Designing a minibinder against a DUF3617 family protein

A lone tyrosine stands on a helix at one side of this binding site, beside a sheet whose strands carry methionines, phenylalanines, isoleucines and serines, bordered by arginines. The target is a DUF3617 family protein from a Gammaproteobacteria bacterium, possibly just one domain of it, and the binder is a helical protein of 94 residues. Every structure and effect described here is a model's prediction, plausible but untested by experiment.

The target sequence is MIMHSPRWRRATRAAALAASLACGALYAQTVNLKPGKYELVSSSQVALPPAMVKGLPPGYLERLQKPRTRQQCIADTDLAKLSKQLSEERNDASCRMTAHTVTGKEVKFVMQCQRATSHFEGTFSSDSFKAVINSKTDQGQTIRSSMTGRRVGDCAK

The starting binder is MKLFFKILEPFFVDDFLDFIDDEEDYKKLKKFVNYESFKKVFKEVRDSKDDLEEIFDELLRIFKEKFPDISPEVIVVLAQIFLFLYLMMSDDDD

The predicted pose of the binder on its target:
Amino acid sequence: MIMHSPRWRRATRAAALAASLACGALYAQTVNLKPGKYELVSSSQVALPPAMVKGLPPGYLERLQKPRTRQQCIADTDLAKLSKQLSEERNDASCRMTAHTVTGKEVKFVMQCQRATSHFEGTFSSDSFKAVINSKTDQGQTIRSSMTGRRVGDCAK
Amino acid sequence: MKLFFKILEPFFVDDFLDFIDDEEDYKKLKKFVNYESFKKVFKEVRDSKDDLEEIFDELLRIFKEKFPDISPEVIVVLAQIFLFLYLMMSDDDD
């Protein structure tokens, strides 16, 4: 029951393509982004039910749409873990990862959970990336968030 | 799910923290907004409510009680961020 029912979705069913991409450290190492300190630029578009919009601070949604810049370190282990998670069938009853690709230049997946579906798309080079998350909930909320990153140096030890 | 939360953090959590102007509020919320706190709040809300507005109202109640001195505007945004995380990661124990 448990080993080949919904749980095959976490480990065994990664799409045939995804299974081939997720064979161990080789696939994790194919993401070409160099670890380091990155300048990140992000923006978001959010659609909320009307009752929730009137509670938000004036101008907050417009502020989210403007590009915002910050610096953040990206570690090598974060990239390796991403590839492993994208390939594994979830042993949860409520979330399943599907429709995914992981290469040295591209990460795409769909995360289907009980109350929302999220699409992630990222493209990578050695020193830059662009990534987008598109999410829609079961009651009409949507978020489309984008981020670009450019490597600006090494992280402090 | 911990890794999916880590993917979402730059987009939602770090972006929310940049919204906070008050240094004391920032320090309190930076310590709070992490995967472990999210899991605790997730479990409390999951067991009590199904409707989106009820979930949002429950999040507001929880955060107003936990952070009585933080401005109501920041609390509303915090509740909205947690609502999205709750819905995007809706499962039983991650």
């Amino acid at each position: 029951m448990i080993m080949h029912s919904p749980r095959w979705r976490r480990a065994t069913r990664a799409a045939a393509l995804a299974a081939s991409l997720a064979c161990g450290a080789l696939y994790a190492q194919t993401v070409n982004l160099k670890p380091g300190k990155y300048e990140l630029v992000s923006s978001s578009q959010v659609a909320l039910p009307p009752a929730m919009v009137k509670g938000l601070p004036p101008g907050y949604l417009e502020r989210l749409q403007k590009p915002r810049t910050r610096q953040q370190c990206i570690a090598d282990t974060d990239l390796a873990k991403l590839s492993k998670q994208l390939s594994e069938e979830r042993n949860d009853a409520s979330c399943r990862m599907t429709a995914h690709t992981v290469t040295g230049k591209e990460v795409k997946f769909v995360m289907q959970c009980q109350r929302a579906t999220s699409h992630f798309e990222g493209t990578f080079s050695s020193d830059s990336f662009k990534a987008v998350i598109n999410s829609k909930t079961d009651q009409g909320q949507t978020i489309r968030s984008s981020m670009t990153g450019r490597r600006v140096g090494d992280c402090a030890k | 799910m911990k890794l999916f939360f880590k993917i979402l953090e730059p987009f939602f959590v770090d972006d929310f923290l940049d919204f906070i102007d008050d240094e004391e509020d920032y320090k309190k919320l930076k310590k709070f907004v992490n995967y472990e706190s999210f899991k605790k709040v997730f479990k409390e809300v999951r067991d009590s409510k199904d409707d989106l507005e009820e979930i949002f109202d429950e999040l507001l109640r929880i955060f107003k009680e936990k952070f009585p001195d933080i401005s109501p505007e920041v609390i509303v945004v915090l509740a909205q961020i947690f609502l999205f995380l709750y819905l995007m990661m809706s499962d039983d124990d991650d």

Each step makes several replacements in the running best, which at first is the starting binder, and is judged against it.

What happens with F11Y, E53D, I55V and Q80L? The modelled interface deteriorates, and the step is discarded. F11, on the binder's first helix, lies against target F120, A131, I133 and S145 through M147. Y11 keeps only M147, and the binder shifts, suggesting that a hydroxyl suits this largely nonpolar patch poorly. On the fourth helix, D53 only brushes the target and V55 loses a faint contact, while L80 on the fifth settles against target L48.

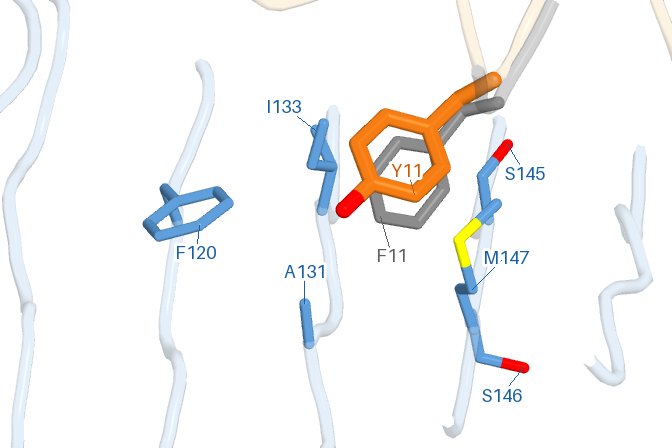
F11Y beside target F120, A131, I133 and M147, with the old side chain gray, the new one orange and target residues blue. Only one of the repeated predictions is pictured each time, with dashes for its possible hydrogen bonds; a bond that most other predictions lack is treated as absent in the text.

How do L8Y, V76A, L83H and D91V fare? The modelled interface deteriorates sharply, leaving no reliable placement for the binder, and they are dropped. Beforehand, binder V76 rests on target G55 and L56, and binder L83 on target M52. Alanine offers less surface and histidine more polarity, either of which could hurt. The binder also loses L8, which grazes target I133, and D91, which hydrogen-bonds through its backbone to target S94.

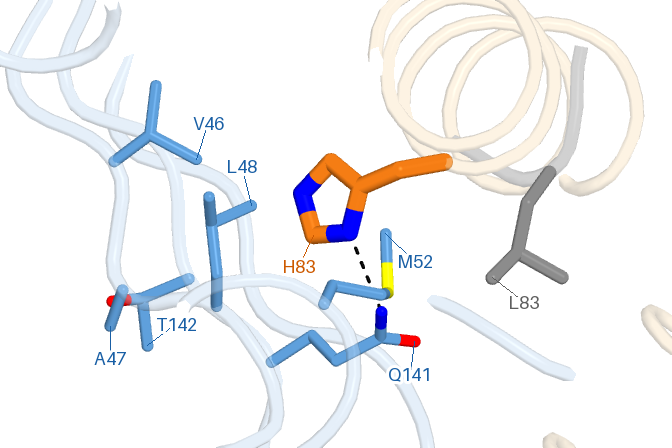
L83H with target L48, M52 and Q141.

What comes of F11T, L52I, L87W and D94Q? There is a large deterioration, with no trustworthy docking, so the running best stands. Threonine cannot cover the sheet as binder F11 does, and tryptophan may be too bulky where binder L87 meets target R115 and T137. Isoleucine changes the shape presented to target M52. Removing the binder's D94 charge near target D92 should ease repulsion, but any benefit is hidden.

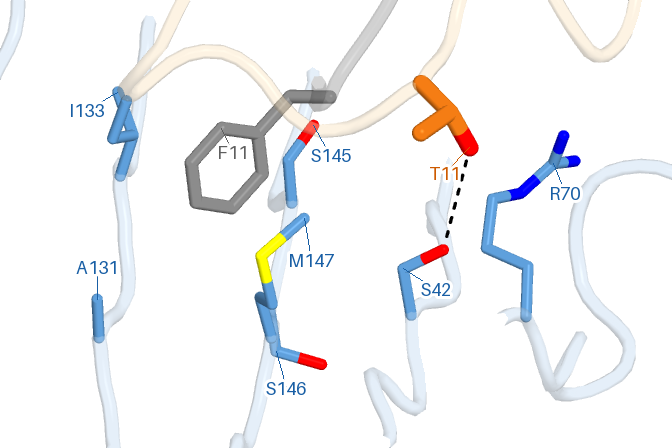
F11T with target A131, I133, S145 and M147.

And F11E, D50R, F56S and Q80V? Again the modelled interface deteriorates severely, no pose is dependable, and nothing is kept. Glutamate brings a charge to the oily patch under binder F11. Binder loop residue D50 makes a backbone hydrogen bond to target R115, where another arginine could be repelled. Binder F56 and Q80 have little contact to lose, though shrinking F56 might disturb the fold.

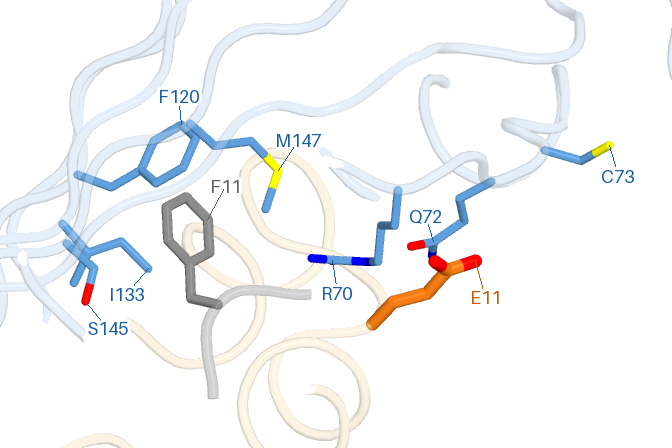
F11E, laid onto the earlier pose, with target F120, I133 and M147.

Where do F4K, I7T, V77G and S90K lead? To a steep deterioration, with the binder's position uncertain, and they are set aside. Binder F4 and I7 share target F109, so both replacements bring polarity to a hydrophobic surface. Glycine removes binder V77's packing on target P57 and Y60 and may loosen the helix. Lysine puts a positive charge where binder S90 hydrogen-bonds to the backbone of target Q114 and R115.

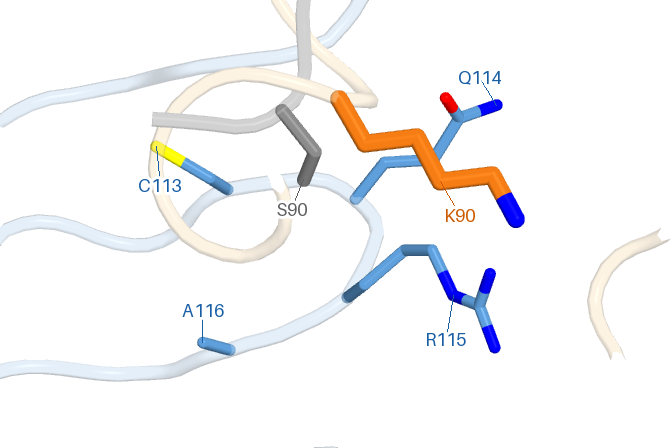
S90K, laid onto the earlier pose, with target Q114 and R115.

What is the effect of F11S, E73W, F84S and M88Q? The modelled interface deteriorates greatly and no convincing pose emerges, so these go no further. The serines remove the binder's F11 ring from the sheet and its F84 ring from target L48 and I143, a plausible cause. The contacts of binder E73 with target P57 and binder M88 with target S135 are altered too, so blame cannot be assigned.

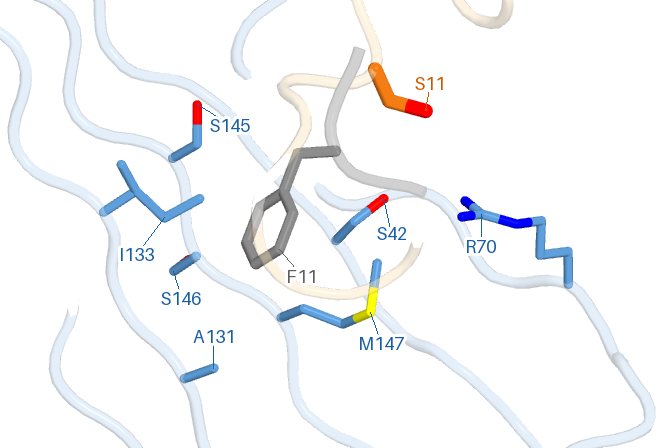
F11S with target A131, I133, S145 and M147.

How does the binder respond to F4Q and F19V? The modelled interface improves, and this becomes the running best. Binder Q4 gives up target F109, keeps M111 and adds C95. At the far end of the same helix, V19 leaves target P57 but retains Y60 and R63 and reaches L64 and R68. Binder D15 gains a salt bridge to target R70. The smaller valine may let the helix seat better, though neither replacement is tested alone.

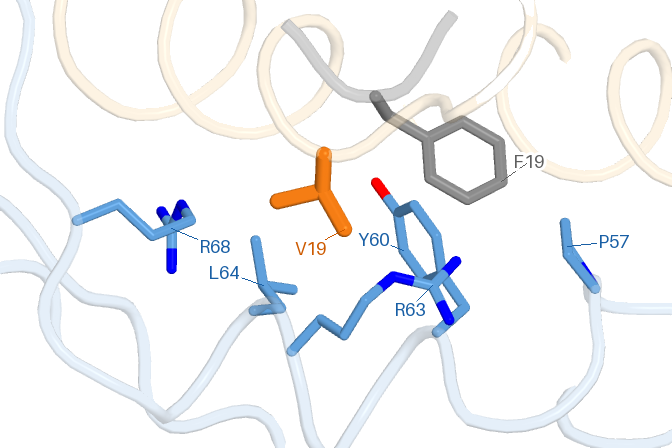
F19V with target P57, Y60, R63, L64 and R68.

What follows from F12L and M89Q? The modelled interface deteriorates, and the running best is unchanged. Binder F12 spans target I133 and I143, whereas leucine touches only I143. Binder Q89 loses methionine's slight contact with target C95 and C113, and the new salt bridge to R70 disappears. Thinner coverage of the sheet may explain the result.

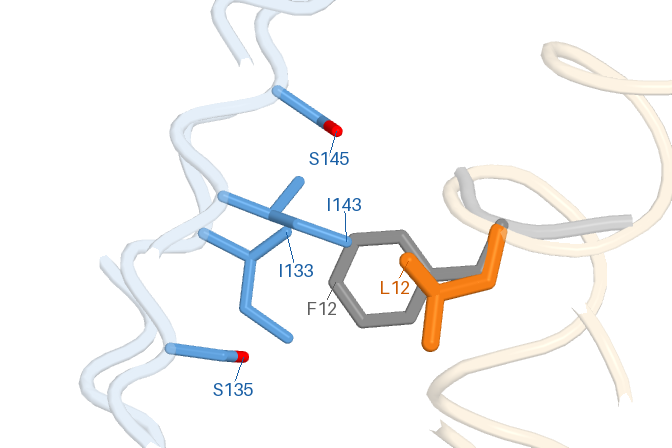
F12L with target I133 and I143.

What do Q4F and D21E do? The modelled interface is essentially unchanged, and neither is adopted. The restored binder F4 covers target M111, S118 and I133, while loop residue E21 keeps aspartate's salt bridge to target R63. Elsewhere, binder I7 and L8 lose packing, perhaps offsetting the ring's wider reach.

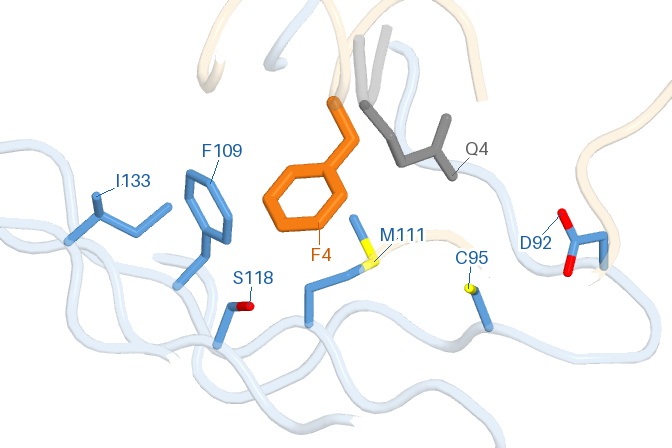
Q4F with target M111, S118 and I133.

What about I7V, L8K and V76H? They make the modelled interface deteriorate and are rejected. The pose moves, and binder position 7 trades target L82 and F109 for A16. Binder K8 loses leucine's hold on target M111, and F11 slips off target F120. Since binder H76 still meets target G55 and L56, the trouble probably lies in shortening and charging the first helix's nonpolar side chains.

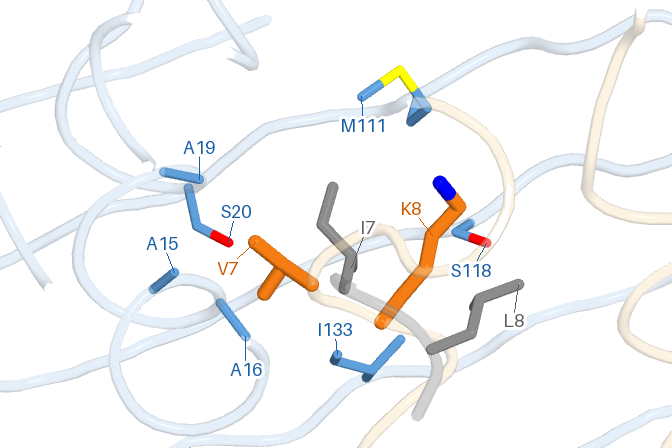
I7V and L8K with target A16, M111, S118 and I133.

How do F11H, F56R, E73N and V76T turn out? The modelled interface deteriorates, so none is retained. Binder H11 touches only target M147, abandoning phenylalanine's contacts with F120, A131, I133 and S145. Binder R56 and T76 add hydrogen bonds to the target backbone, at M52 and K54 and at G55 respectively, and N73 stays on target P57. Those additions apparently cannot make up for the lost packing.

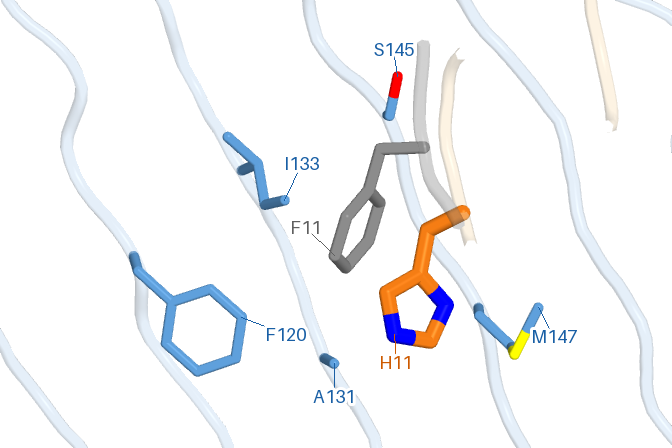
F11H with target F120, A131, I133, S145 and M147.

What results from K6N, P10F, F12I and D15P? The modelled interface improves, and all are carried forward. Binder P10 only skims target R70 and M147, but F10 lies across L40, Q72, F129 and M147. Binder I12 preserves both target I133 and I143, as leucine did not, and N6 just reaches target K81. Binder P15 exchanges aspartate's hydrogen bonds and its salt bridges to target R68 and R70 for packing on S42 and M147. The added nonpolar coverage is a likely source of the gain.

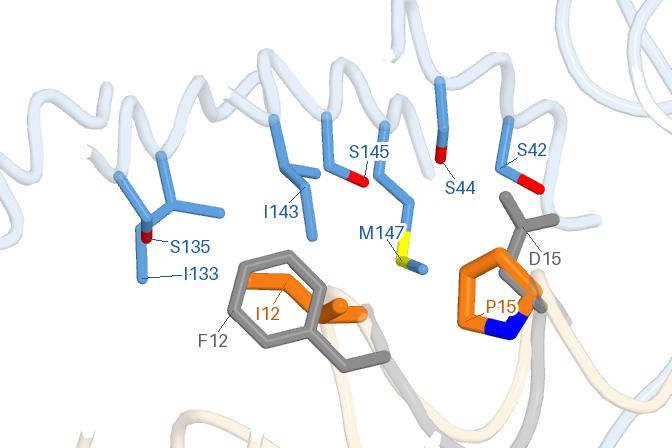
D15P and F12I with target S42, I133, I143 and M147.

What do V76W and V77F bring? The modelled interface holds about level, and the valines stay. Binder W76 touches the same target G55 and L56, while F77 keeps target Y60 and swaps P57 for L56. This edge of the site seems to accommodate large rings without rewarding them.

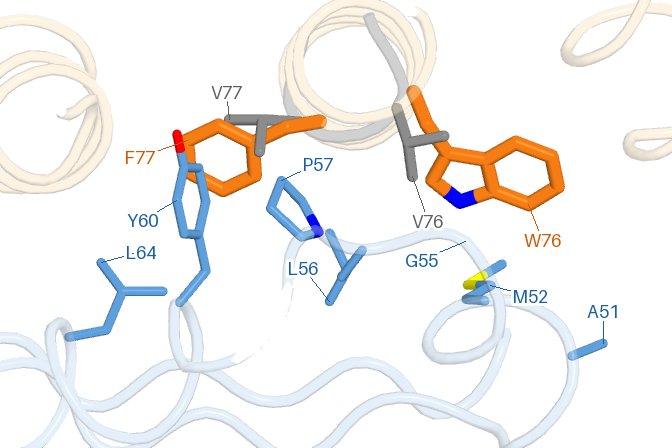
V76W and V77F with target G55, L56, P57 and Y60.

How do F16M, L52D and M88L play out? They improve the modelled interface and join the running best. Binder D52 keeps leucine's contact with target Q139, adding a hydrogen bond to it and a salt bridge to R115, despite nearby target D138. Polar partners could explain why aspartate suits this spot. Binder M16 keeps target L64 and a backbone hydrogen bond to Y60 but loses V46 and I143. Binder L88 trades packing on target A116 for light contacts around it, so neither it nor M16 obviously explains the gain.

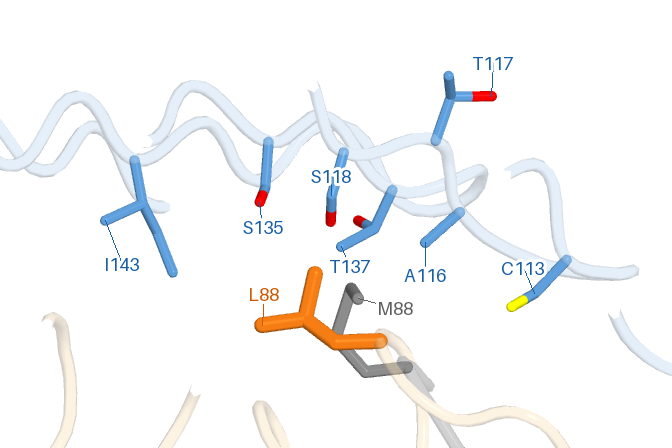
M88L with target C113, A116, S118, S135 and T137.

What happens with E53I, D57N, V76T and Q80V? The modelled interface improves, giving a new running best. Binder I53 packs on target P49, where glutamate had no lasting contact, and N57 stays clear of the target. Binder T76 keeps valine's packing and adds a hydrogen bond to the backbone of target G55. Binder V80 stays on target L48 but loses glutamine's hydrogen bond to the M52 backbone, and D52 loses its salt bridge. V76T and Q80V also appear in discarded steps, so the accompanying replacements matter.

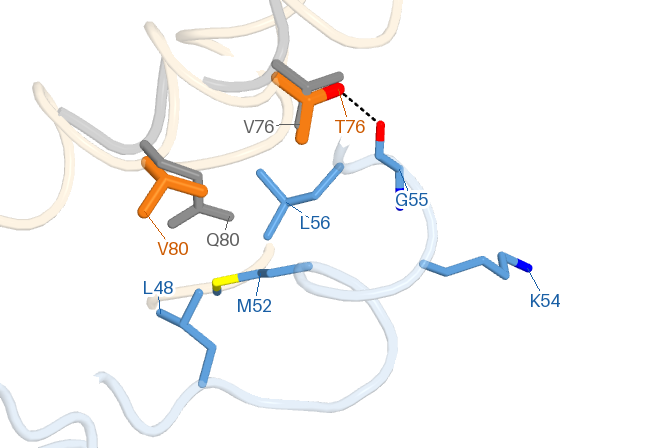
V76T and Q80V with target L48, M52, G55 and L56.

What comes of Q4F, D14N, P15D and V19I? The modelled interface stays much the same, and they are not taken up. Binder D15 regains hydrogen bonds to target S42 and S44 and salt bridges to R68 and R70, and F4 spreads onto target F109, S118 and I133. Binder I19 matches valine's contacts, and N14, like aspartate, hardly touches the target. Losses may offset the gains, since binder F10 leaves target L40 and F11 loses its backbone hydrogen bond to target S145.

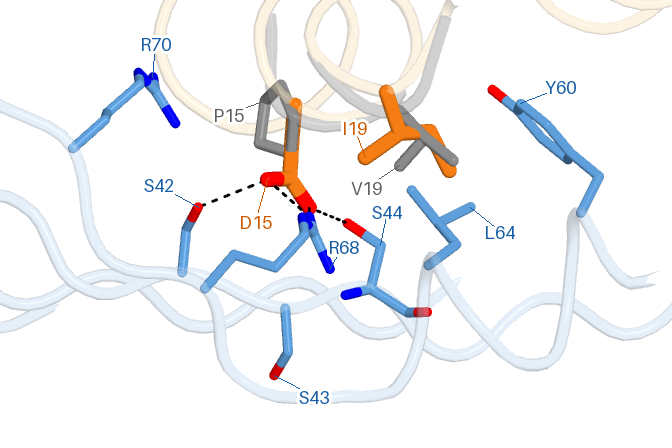
P15D and V19I with target S42, S44, Y60, R68 and R70.

The best design overall is the one completed by E53I, D57N, V76T and Q80V. Its modelled interface is confidently placed and greatly improved over the start.

Its sequence is MKLQFNILEFFIVDPMLDVIDDEEDYKKLKKFVNYESFKKVFKEVRDSKDDDIEIFNELLRIFKEKFPDISPEVITVLAVIFLFLYLLMSDDDD

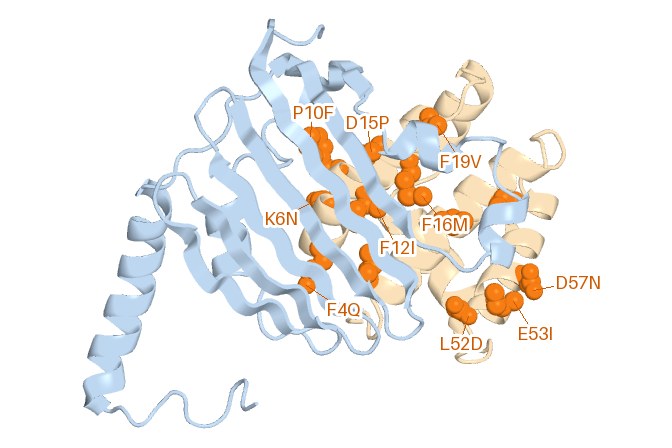
The final complex, with the target pale blue, the binder pale orange and side chains that differ from the start as orange spheres.

For this target, the predictions favor a nonpolar first helix laid across the sheet. Binder position 11 calls for phenylalanine against target F120, A131 and M147: every step replacing it deteriorates, though always alongside other replacements. The favored neighbors are isoleucine at 7, phenylalanine at 10, and a residue at 12 that spans target I133 and I143. Valine or isoleucine at 19 suits target Y60 and L64. Positions 4 and 15 appear flexible, and restoring salt bridges there at 15 brings no net gain.

Along the binder's later helices, the predictions favor aspartate at 52 near target glutamines, isoleucine at 53 on target P49, and threonine at 76 by the target G55 backbone. Nonpolar V77, V80, L83, F84 and L87 complete that face of the binder. They argue against putting small polar or charged side chains in place of the main hydrophobic contacts, and against counting on extra bulk at 76 and 77 to strengthen predicted binding.